Exposed backbone, hydrophobic side chains and charges of both signs lie close together at this site on the flagellar brake protein YcgR from Thauera aminoaromatica. A binder must cover the greasy parts without leaving buried polar groups unpaired. All structures and outcomes here are computed predictions, untested by experiment.

Target: MAELSTPSPASPAPLDGGRGDELEKFTLRGARQILQLLQDLITHRGLITAHTGGGHSFMTAVLKVDEERGRVVLDPSPDPQANRRALAAPRLTCVTQLDGIRIQFPLVGLGEGQDKGRPALFAPLPAEMLRLQRREFYRLQVPLAHELSCLLKAEDLARKPVEVSARVIDIGAGGVAVVVPTGAAEFVIGGTLPACRLALPDGEPIELDLEVRNLNRQTQRNGTEQLRVGLRFAALPRAADTRIQRYIFKTERALNAKARGGL

Starting nanobody: DVQLVESGGGLVQAGGSLRLSCAASGFTFSSTAMYWGRQAPGKGREWVSGLTSSGGSTAYASSVKGRFTISRDNAKNTLYLQMNNLKPEDTALYYCAREFPSWNAYIHEYMQHWGQGTQVTVSS

This is the structural model for those sequences.
């Protein structure tokens, strides 16, 4: 098999003018490194967003690595349509976090089968994994108990202005990811949402302008569908940035204390 | 089967105008956000513009804002790009898509359904 030389020129490149080249230094290609990272995801029970294309994704997890057969075993969705999209896709783009570090890897050749009598999805081990260990890429996973929300000023399907209270699922220095019910509002990548309000605990909401960076209809582990919206802070005042960093630090400290206490 | 067929390209002098069309079939066009992209010779694909499924909200790359207008006719399953005040740097193969790779560099989503494209050539 001598024809594993170069990717097709038609392969998607980052749309931001060569950011793919900058990501090369974060790319792991060693088999031992890949196996260890996948095992770490299993040990930490990392939830994975598997992107199937067409703006669709589903939540999954790596159940095990079959090193002898060179395969990963994934948890299927309870939504059969999500599984059909995954099996039809030429590749899955898997995204997750480990200790606040973003992990991304492709899976090709996905198939279905059974693992110990239960339905499962199988794929060859990825040939590469991206591990983005940079401070500006860090995203805190927001605990549900905090009920962090962001009020979005958008339009509904009838082009009427709507205000949507969206739950914040992660937050970092550069933005937030939120979920909204499917159909609550329309968004487009590159669009701007002025005068949104980010509600942090213990304080008044922060008014800020947001830019839509990604959109994804995401099938949750329970099979329900939500729209995940990735939002960048367009212009963040210094005081607001300080409050966000303080929230992240305080929350990380509290989560670490709970993990130690549960030992 | 998803099909996207672009038309309306051609040779035009700088400062001129062209209107591109994209005929869509094989999916529910009226519920799908649509995008225009372009690829100049020897360069990667570049996002140009996007439009919500209703047509209520638009977005444009800074290089084309104010000169290009995206629109759609959901009854005809057709996406449009009106290009005014064309410049030589607008020379590219233009294509429509029903999804575009994430603008976030950390998600490299493969787009499976691109049109074949229509060539736009702007002479000085």
């Amino acid at each position: 098999m001598a024809e594993l030389s170069t990717p097709s020129p038609a392969s998607p490149a980052p749309l931001d003018g060569g950011r793919g080249d900058e990501l090369e230094k974060f790319t792991l290609r060693g088999a031992r490194q890949i196996l260890q990272l996948l095992q770490d995801l299993i040990t930490h029970r990392g939830l994975i967003t598997a992107h199937t294309g067409g703006g669709h994704s589903f939540m999954t997890a790596v159940l095990k690595v079959d090193e002898e057969r060179g395969r990963v075993v994934l948890d299927p969705s309870p939504d059969p349509q999500a599984n059909r999209r995954a099996l039809a896709a030429p590749r899955l783009t898997c995204v997750t976090q480990l200790d606040g570090i973003r992990i991304q890897f492709p899976l090709v050749g996905l198939g279905e089968g059974q693992d110990k009598g239960r339905p499962a999805l199988f794929a060859p081990l990825p040939a590469e994994m991206l591990r983005l260990q940079r401070r500006e890429f860090y995203r805190l996973q927001v605990p549900l108990a905090h009920e962090l929300s962001c009020l979005l000023k958008a339009e509904d399907l009838a082009r009427k202005p709507v205000e949507v209270s969206a739950r914040v699922i992660d937050i970092g220095a550069g933005g937030v990811a939120v979920v909204v019910p499917t159909g609550a509002a329309e968004f487009v990548i590159g669009g701007t949402l002025p005068a949104c309000r980010l509600a942090l605990p213990d304080g008044e909401p922060i008014e800020l302008d947001l830019e839509v960076r990604n959109l994804n209809r995401q099938t949750q582990r329970n099979g329900t569908e939500q729209l995940r919206v990735g939002l960048r802070f367009a212009a963040l005042p210094r005081a607001a940035d300080t409050r966000i960093q303080r929230y992240i630090f305080k929350t990380e400290r509290a989560l670490n204390a709970k993990a130690r206490g549960g030992l | 089967d998803v099909q996207l067929v672009e038309s309306g390209g051609g040779l035009v002098q700088a400062g001129g105008s062209l209107r591109l069309s994209c005929a869509a079939s094989g999916f529910t066009f009226s519920s799908t956000a649509m995008y225009w992209g372009r690829q100049a010779p020897g360069k990667g694909r570049e996002w140009v513009s996007g439009l919500t499924s209703s047509g209520g909200s638009t977005a444009y790359a800074s290089s084309v804002k104010g000169r290009f207008t995206i629109s759609r006719d959901n009854a005809k399953n057709t996406l449009y790009l009106q290009m005014n005040n064309l410049k030589p740097e607008d020379t590219a193969l233009y294509y429509c898509a029903r999804e575009f790779p994430s603008w976030n560099a950390y998600i490299h989503e493969y787009m499976q359904h691109w049109g074949q494209g229509t060539q736009v050539t702007v002479s000085s």

Numbering is sequential along each chain, not by an antibody scheme. Each trial mutates the running best, initially this nanobody.

Trial 1. Binder F100, in CDR3, rests against target L15. Should we worry that F100Y might wreck binding?

Prediction: Yes, binding is expected to worsen greatly. No reliable pose emerges, so contacts cannot explain the loss, though the added hydroxyl may be costly to bury. F100 stays.

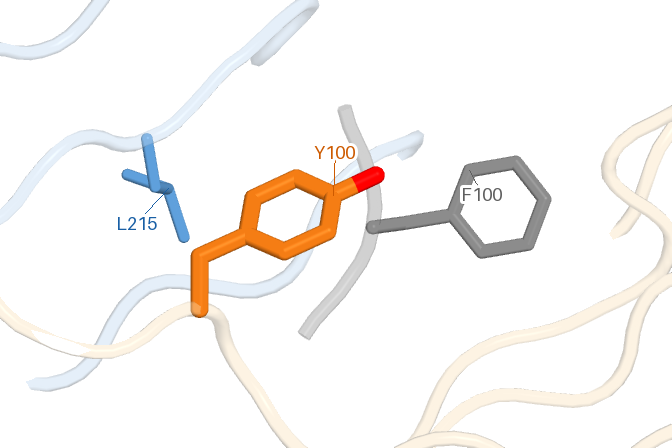
F100Y near target L215, with the old side chain gray, the new one orange and target residues blue. In every panel, a dashed line is a polar contact in that particular model; the text counts only contacts that most of the models share.

Trial 2. Binder Y110, in CDR3, lies against target P90. Would Y110W tighten or loosen the grip?

Prediction: Neither, likely. In a shifted pose, tryptophan meets target R91, T93 and P106, apparently trading one patch for a comparable one. The mutation is not kept.

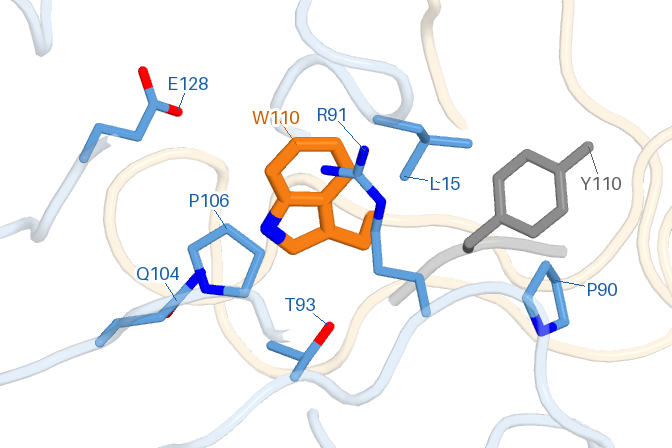
Y110W with target P90, R91, T93 and P106.

Trial 3. Binder S31, in CDR1, has no steady target contact. Is it true that S31Y would impair recognition?

Prediction: True, modelled recognition is severely impaired. The complex cannot be placed with confidence, and the contacts offer no reason. S31 stays.

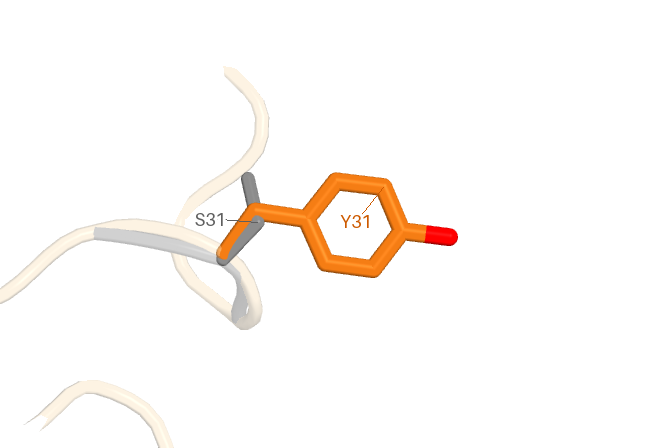
S31Y, with the old binder overlaid on the new pose.

Trial 4. Would F100W, at the CDR3 position resting on target L15, disrupt binding?

Prediction: No, it should enhance binding. Tryptophan only grazes target I189, but the pose shifts: binder S57 hydrogen-bonds to target E155, and binder Y106 exchanges target L132 for R19. The benefit may be indirect, and size alone seems not to explain tyrosine's failure here. F100W joins the running best.

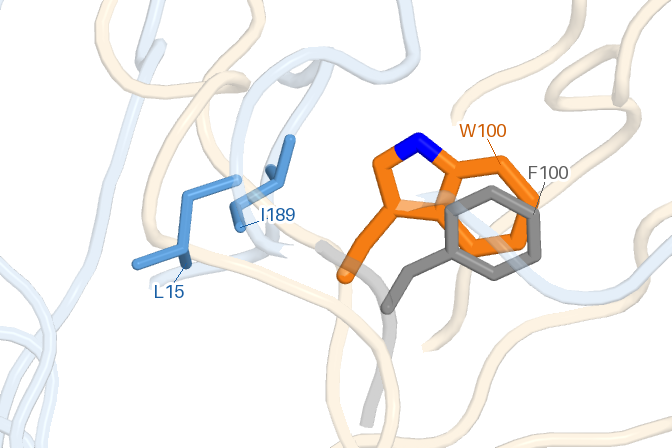
F100W with target L15 and I189.

Trial 5. Binder G56 (CDR2) brushes target E155 and R159, and binder N104 (CDR3) brushes target R102 and Q104. Is G56K/N104L cause for worry?

Prediction: Yes, binding is predicted to worsen. The lysine's backbone bonds to target R159, while the leucine reaches target T6 and T93. The shifted pose costs binder S54 its bond to target R159 and binder T52 its contact with target F187, perhaps outweighing those gains. Neither mutation is kept.

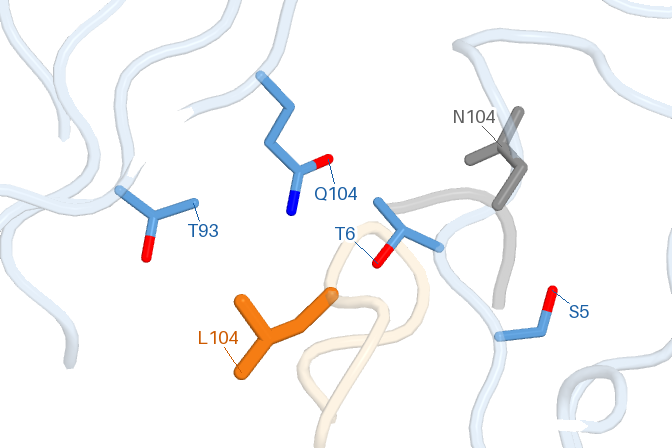
N104L with target S5, T6, T93 and Q104.

Trial 6. Binder T32 (CDR1) has no steady partner, T52 (CDR2) sits against target E186, F187 and V188, and binder H108 (CDR3) skims target R91, T93, Q104 and L130. Would T32N/T52W/H108A tighten or loosen the grip?

Prediction: It should loosen it greatly. No dependable pose remains. Tryptophan may crowd the threonine's snug site, but blame cannot be assigned to one mutation. All are dropped.

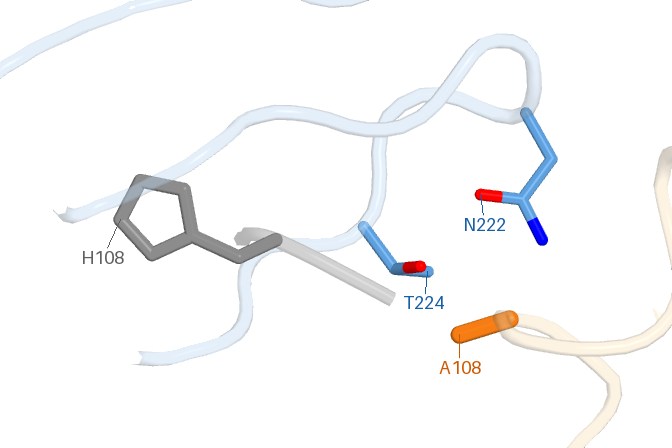
H108A with target N222 and T224.

Trial 7. Binder T32 lacks a steady contact, S57 (CDR2) bonds to target E155, and binder Y106 (CDR3) leans on target R19 and L23. T32W/S57K/Y106E would impair recognition: true?

Prediction: Not true; modelled recognition stays about steady. Tryptophan covers target G54 to H56 and R217, lysine bonds to the backbone of target T192, and glutamate forms a salt bridge with target R102. These contacts may offset the loss of the tyrosine ring. The running best stands.

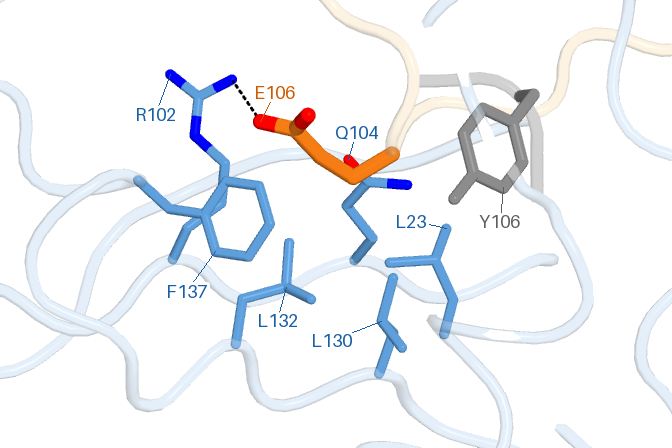
Y106E with target L23, R102, Q104 and L132.

Trial 8. Binder W103 (CDR3) presses on target R213, while binder H108 touches the target lightly and T32 has no regular partner. Would T32Y/W103F/H108A disrupt binding?

Prediction: No, computed binding improves. Phenylalanine fits against target I189, G190 and R213, pairing backbones with R213. The alanine's backbone bonds to target T93, and the tyrosine finds no steady contact. Smaller side chains may let CDR3 settle closer, though no mutation is isolated. All three are carried forward.

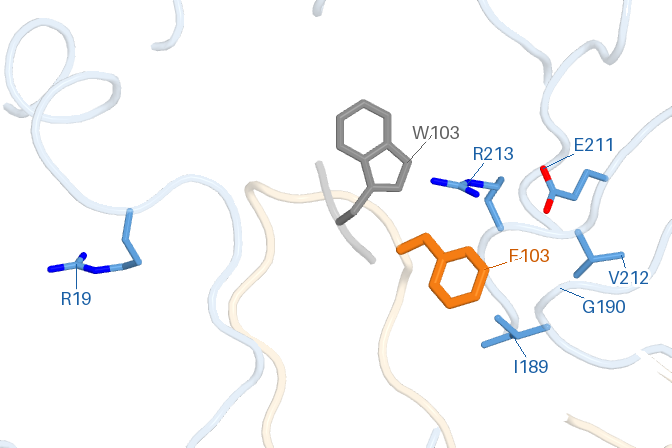
W103F with target I189, G190 and R213.

Trial 9. Binder T52 hydrogen-bonds to target E186 and lies along E186 to V188, while binder I107 (CDR3) grazes target T93 and Q104. Should we fear that T52L/I107S might ruin binding?

Prediction: Yes, predicted binding falls sharply. No trustworthy pose results. Losing the threonine hydroxyl or the isoleucine's hydrophobic bulk could be responsible. Both mutations are discarded.

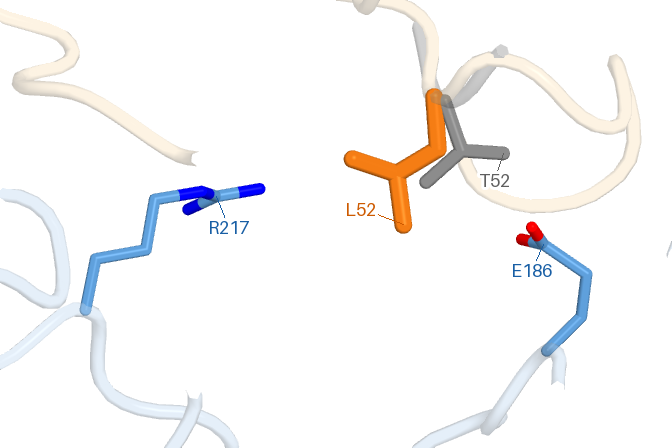
T52L with target E186 and R217.

Trial 10. Binder F103 contacts target I189, G190 and R213, binder A108 bonds to target T93, and binder Y32 has no steady partner. Would Y32M/F103W/A108H tighten or loosen the grip?

Prediction: The modelled grip loosens greatly. The binder docks differently, with tryptophan around target G100 and L132 to R134, and neither methionine nor histidine in steady contact. This fits a preference for the smaller pair at binder positions 103 and 108, although methionine may contribute. Nothing is kept.

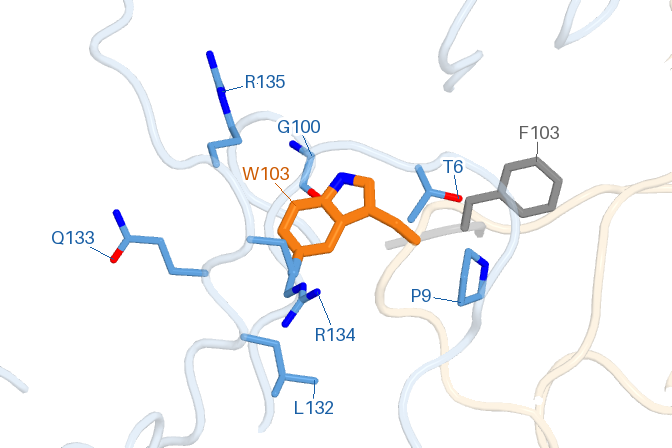
F103W with target G100, L132, Q133 and R134.

Trial 11. Binder L51 (CDR2) just reaches target V188, as binder N104 does target R102. Is it true that L51I/N104D would impair recognition?

Prediction: Not true; recognition is expected to improve greatly. Aspartate forms a salt bridge with target R213, while isoleucine still only brushes target V188. Binder S102, I107 and A108 gain hydrogen bonds to target N214, Q104 and R91, respectively. Charge pairing plausibly steadies the loop, but neither mutation is tested alone. Both enter the running best.

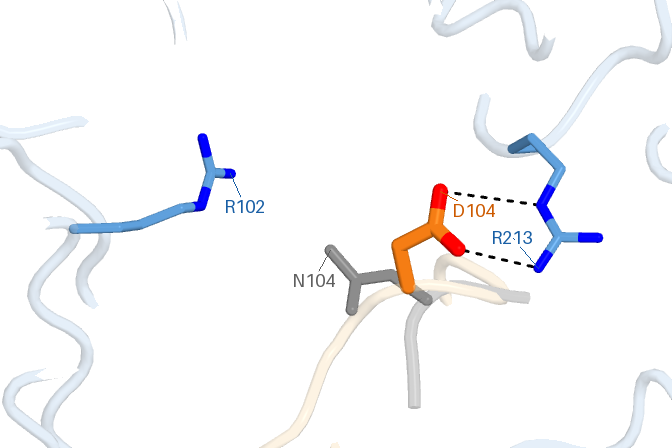
N104D with target R102 and R213.

Trial 12. Binder T52 bonds to target E186, binder A59 (CDR2) rests on target G190, and binder S102 (CDR3) bonds to target N214. Would T52P/A59S/S102K disrupt binding?

Prediction: Yes, computed binding is badly disrupted. Serine and lysine find new hydrogen bonds, but proline loses the one to target E186, and lysine nears the like charge of target R228. Binder F103 also loses its backbone pairing with target R213. Any of these costs could matter, and the set is dropped.

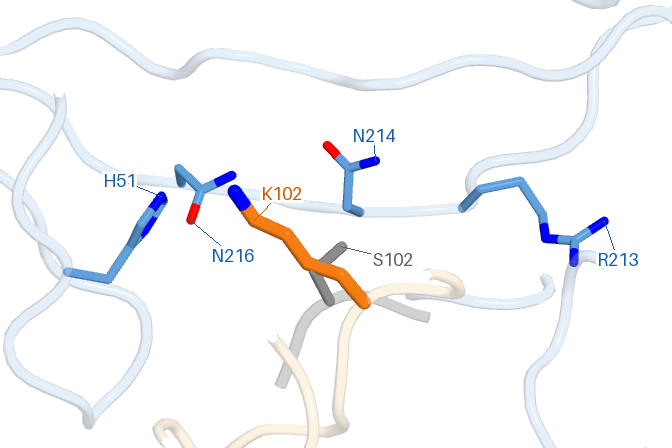
S102K with target H51, R213, N214 and N216.

Trial 13. Binder Y35 (CDR1) covers target V188 and I189 and bonds to the latter's backbone, while binder G55 (CDR2) skims target R159. Should Y35M/G55E worry us?

Prediction: Yes, binding is predicted to be far worse. No credible pose appears. Methionine lacks tyrosine's ring and hydroxyl, and glutamate may strain a turn suited to glycine, but the effects cannot be separated. Neither is kept.

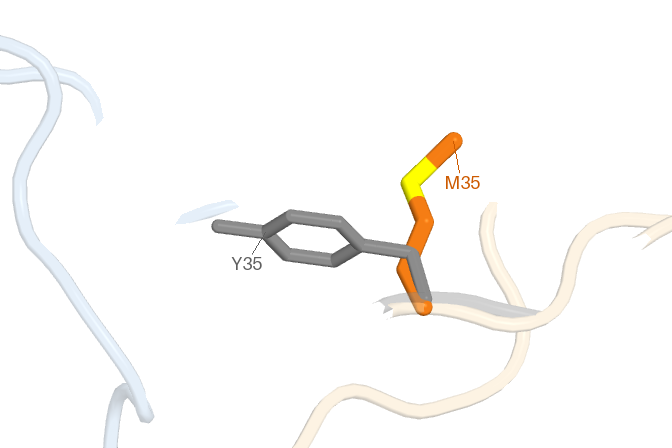
Y35M, with the old binder overlaid on the new pose.

Trial 14. Binder Y106 nestles among target L23, Q104, L132 and F137, its backbone bonded to Q104. Would Y106S tighten or loosen the grip?

Prediction: It should loosen it. Serine contacts target R102 and F137, and binder I107 loses its bond to target Q104. Serine is probably too short to span a patch that both tyrosine and glutamate reach across. Y106 stays.

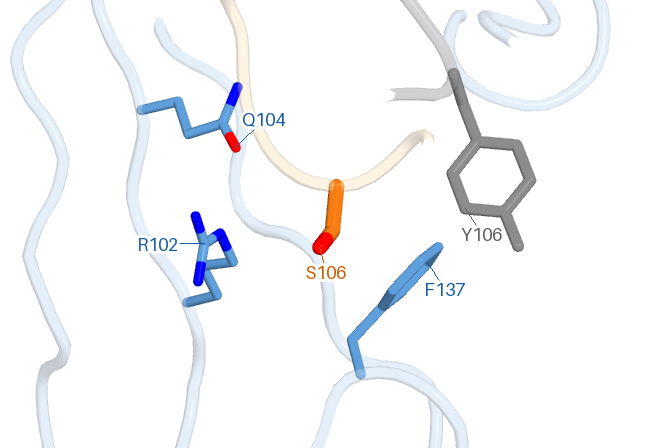
Y106S with target R102, Q104 and F137.

The overall best comes from trial 11, carries T32Y/L51I/F100W/W103F/N104D/H108A, and is predicted to bind far better than the start, with a confidently modelled interface.

Final design: DVQLVESGGGLVQAGGSLRLSCAASGFTFSSYAMYWGRQAPGKGREWVSGITSSGGSTAYASSVKGRFTISRDNAKNTLYLQMNNLKPEDTALYYCAREWPSFDAYIAEYMQHWGQGTQVTVSS

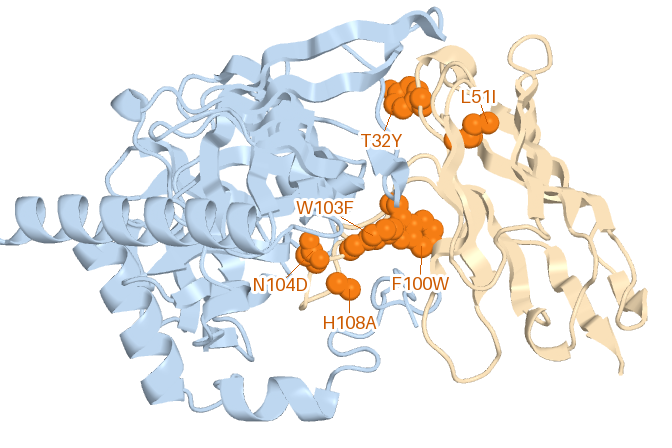
The final complex, with the target pale blue, the binder pale orange and side chains that differ from the start as orange spheres.

The predictions favor a binder that covers target E186 to G190 with side chains that both pack and hydrogen-bond: tyrosine at binder position 35, threonine at 52, and neighboring serines supplying further bonds. In CDR3 they favor tryptophan at 100, the only mutation shown to help alone. In combination, they favor phenylalanine at 103 and aspartate at 104 against target R213, and a small alanine at binder position 108. Binder position 106 appears to need enough length to reach target L23 and L132, while binder positions 106 to 109 bond to the target through their backbone.

They disfavor tyrosine at binder positions 31 and 100, and serine at 106. Every variant replacing binder T52 also fares far worse, although always alongside other mutations. New contacts seem a poor bargain when they displace the existing hydrogen bonds of CDR2 and CDR3.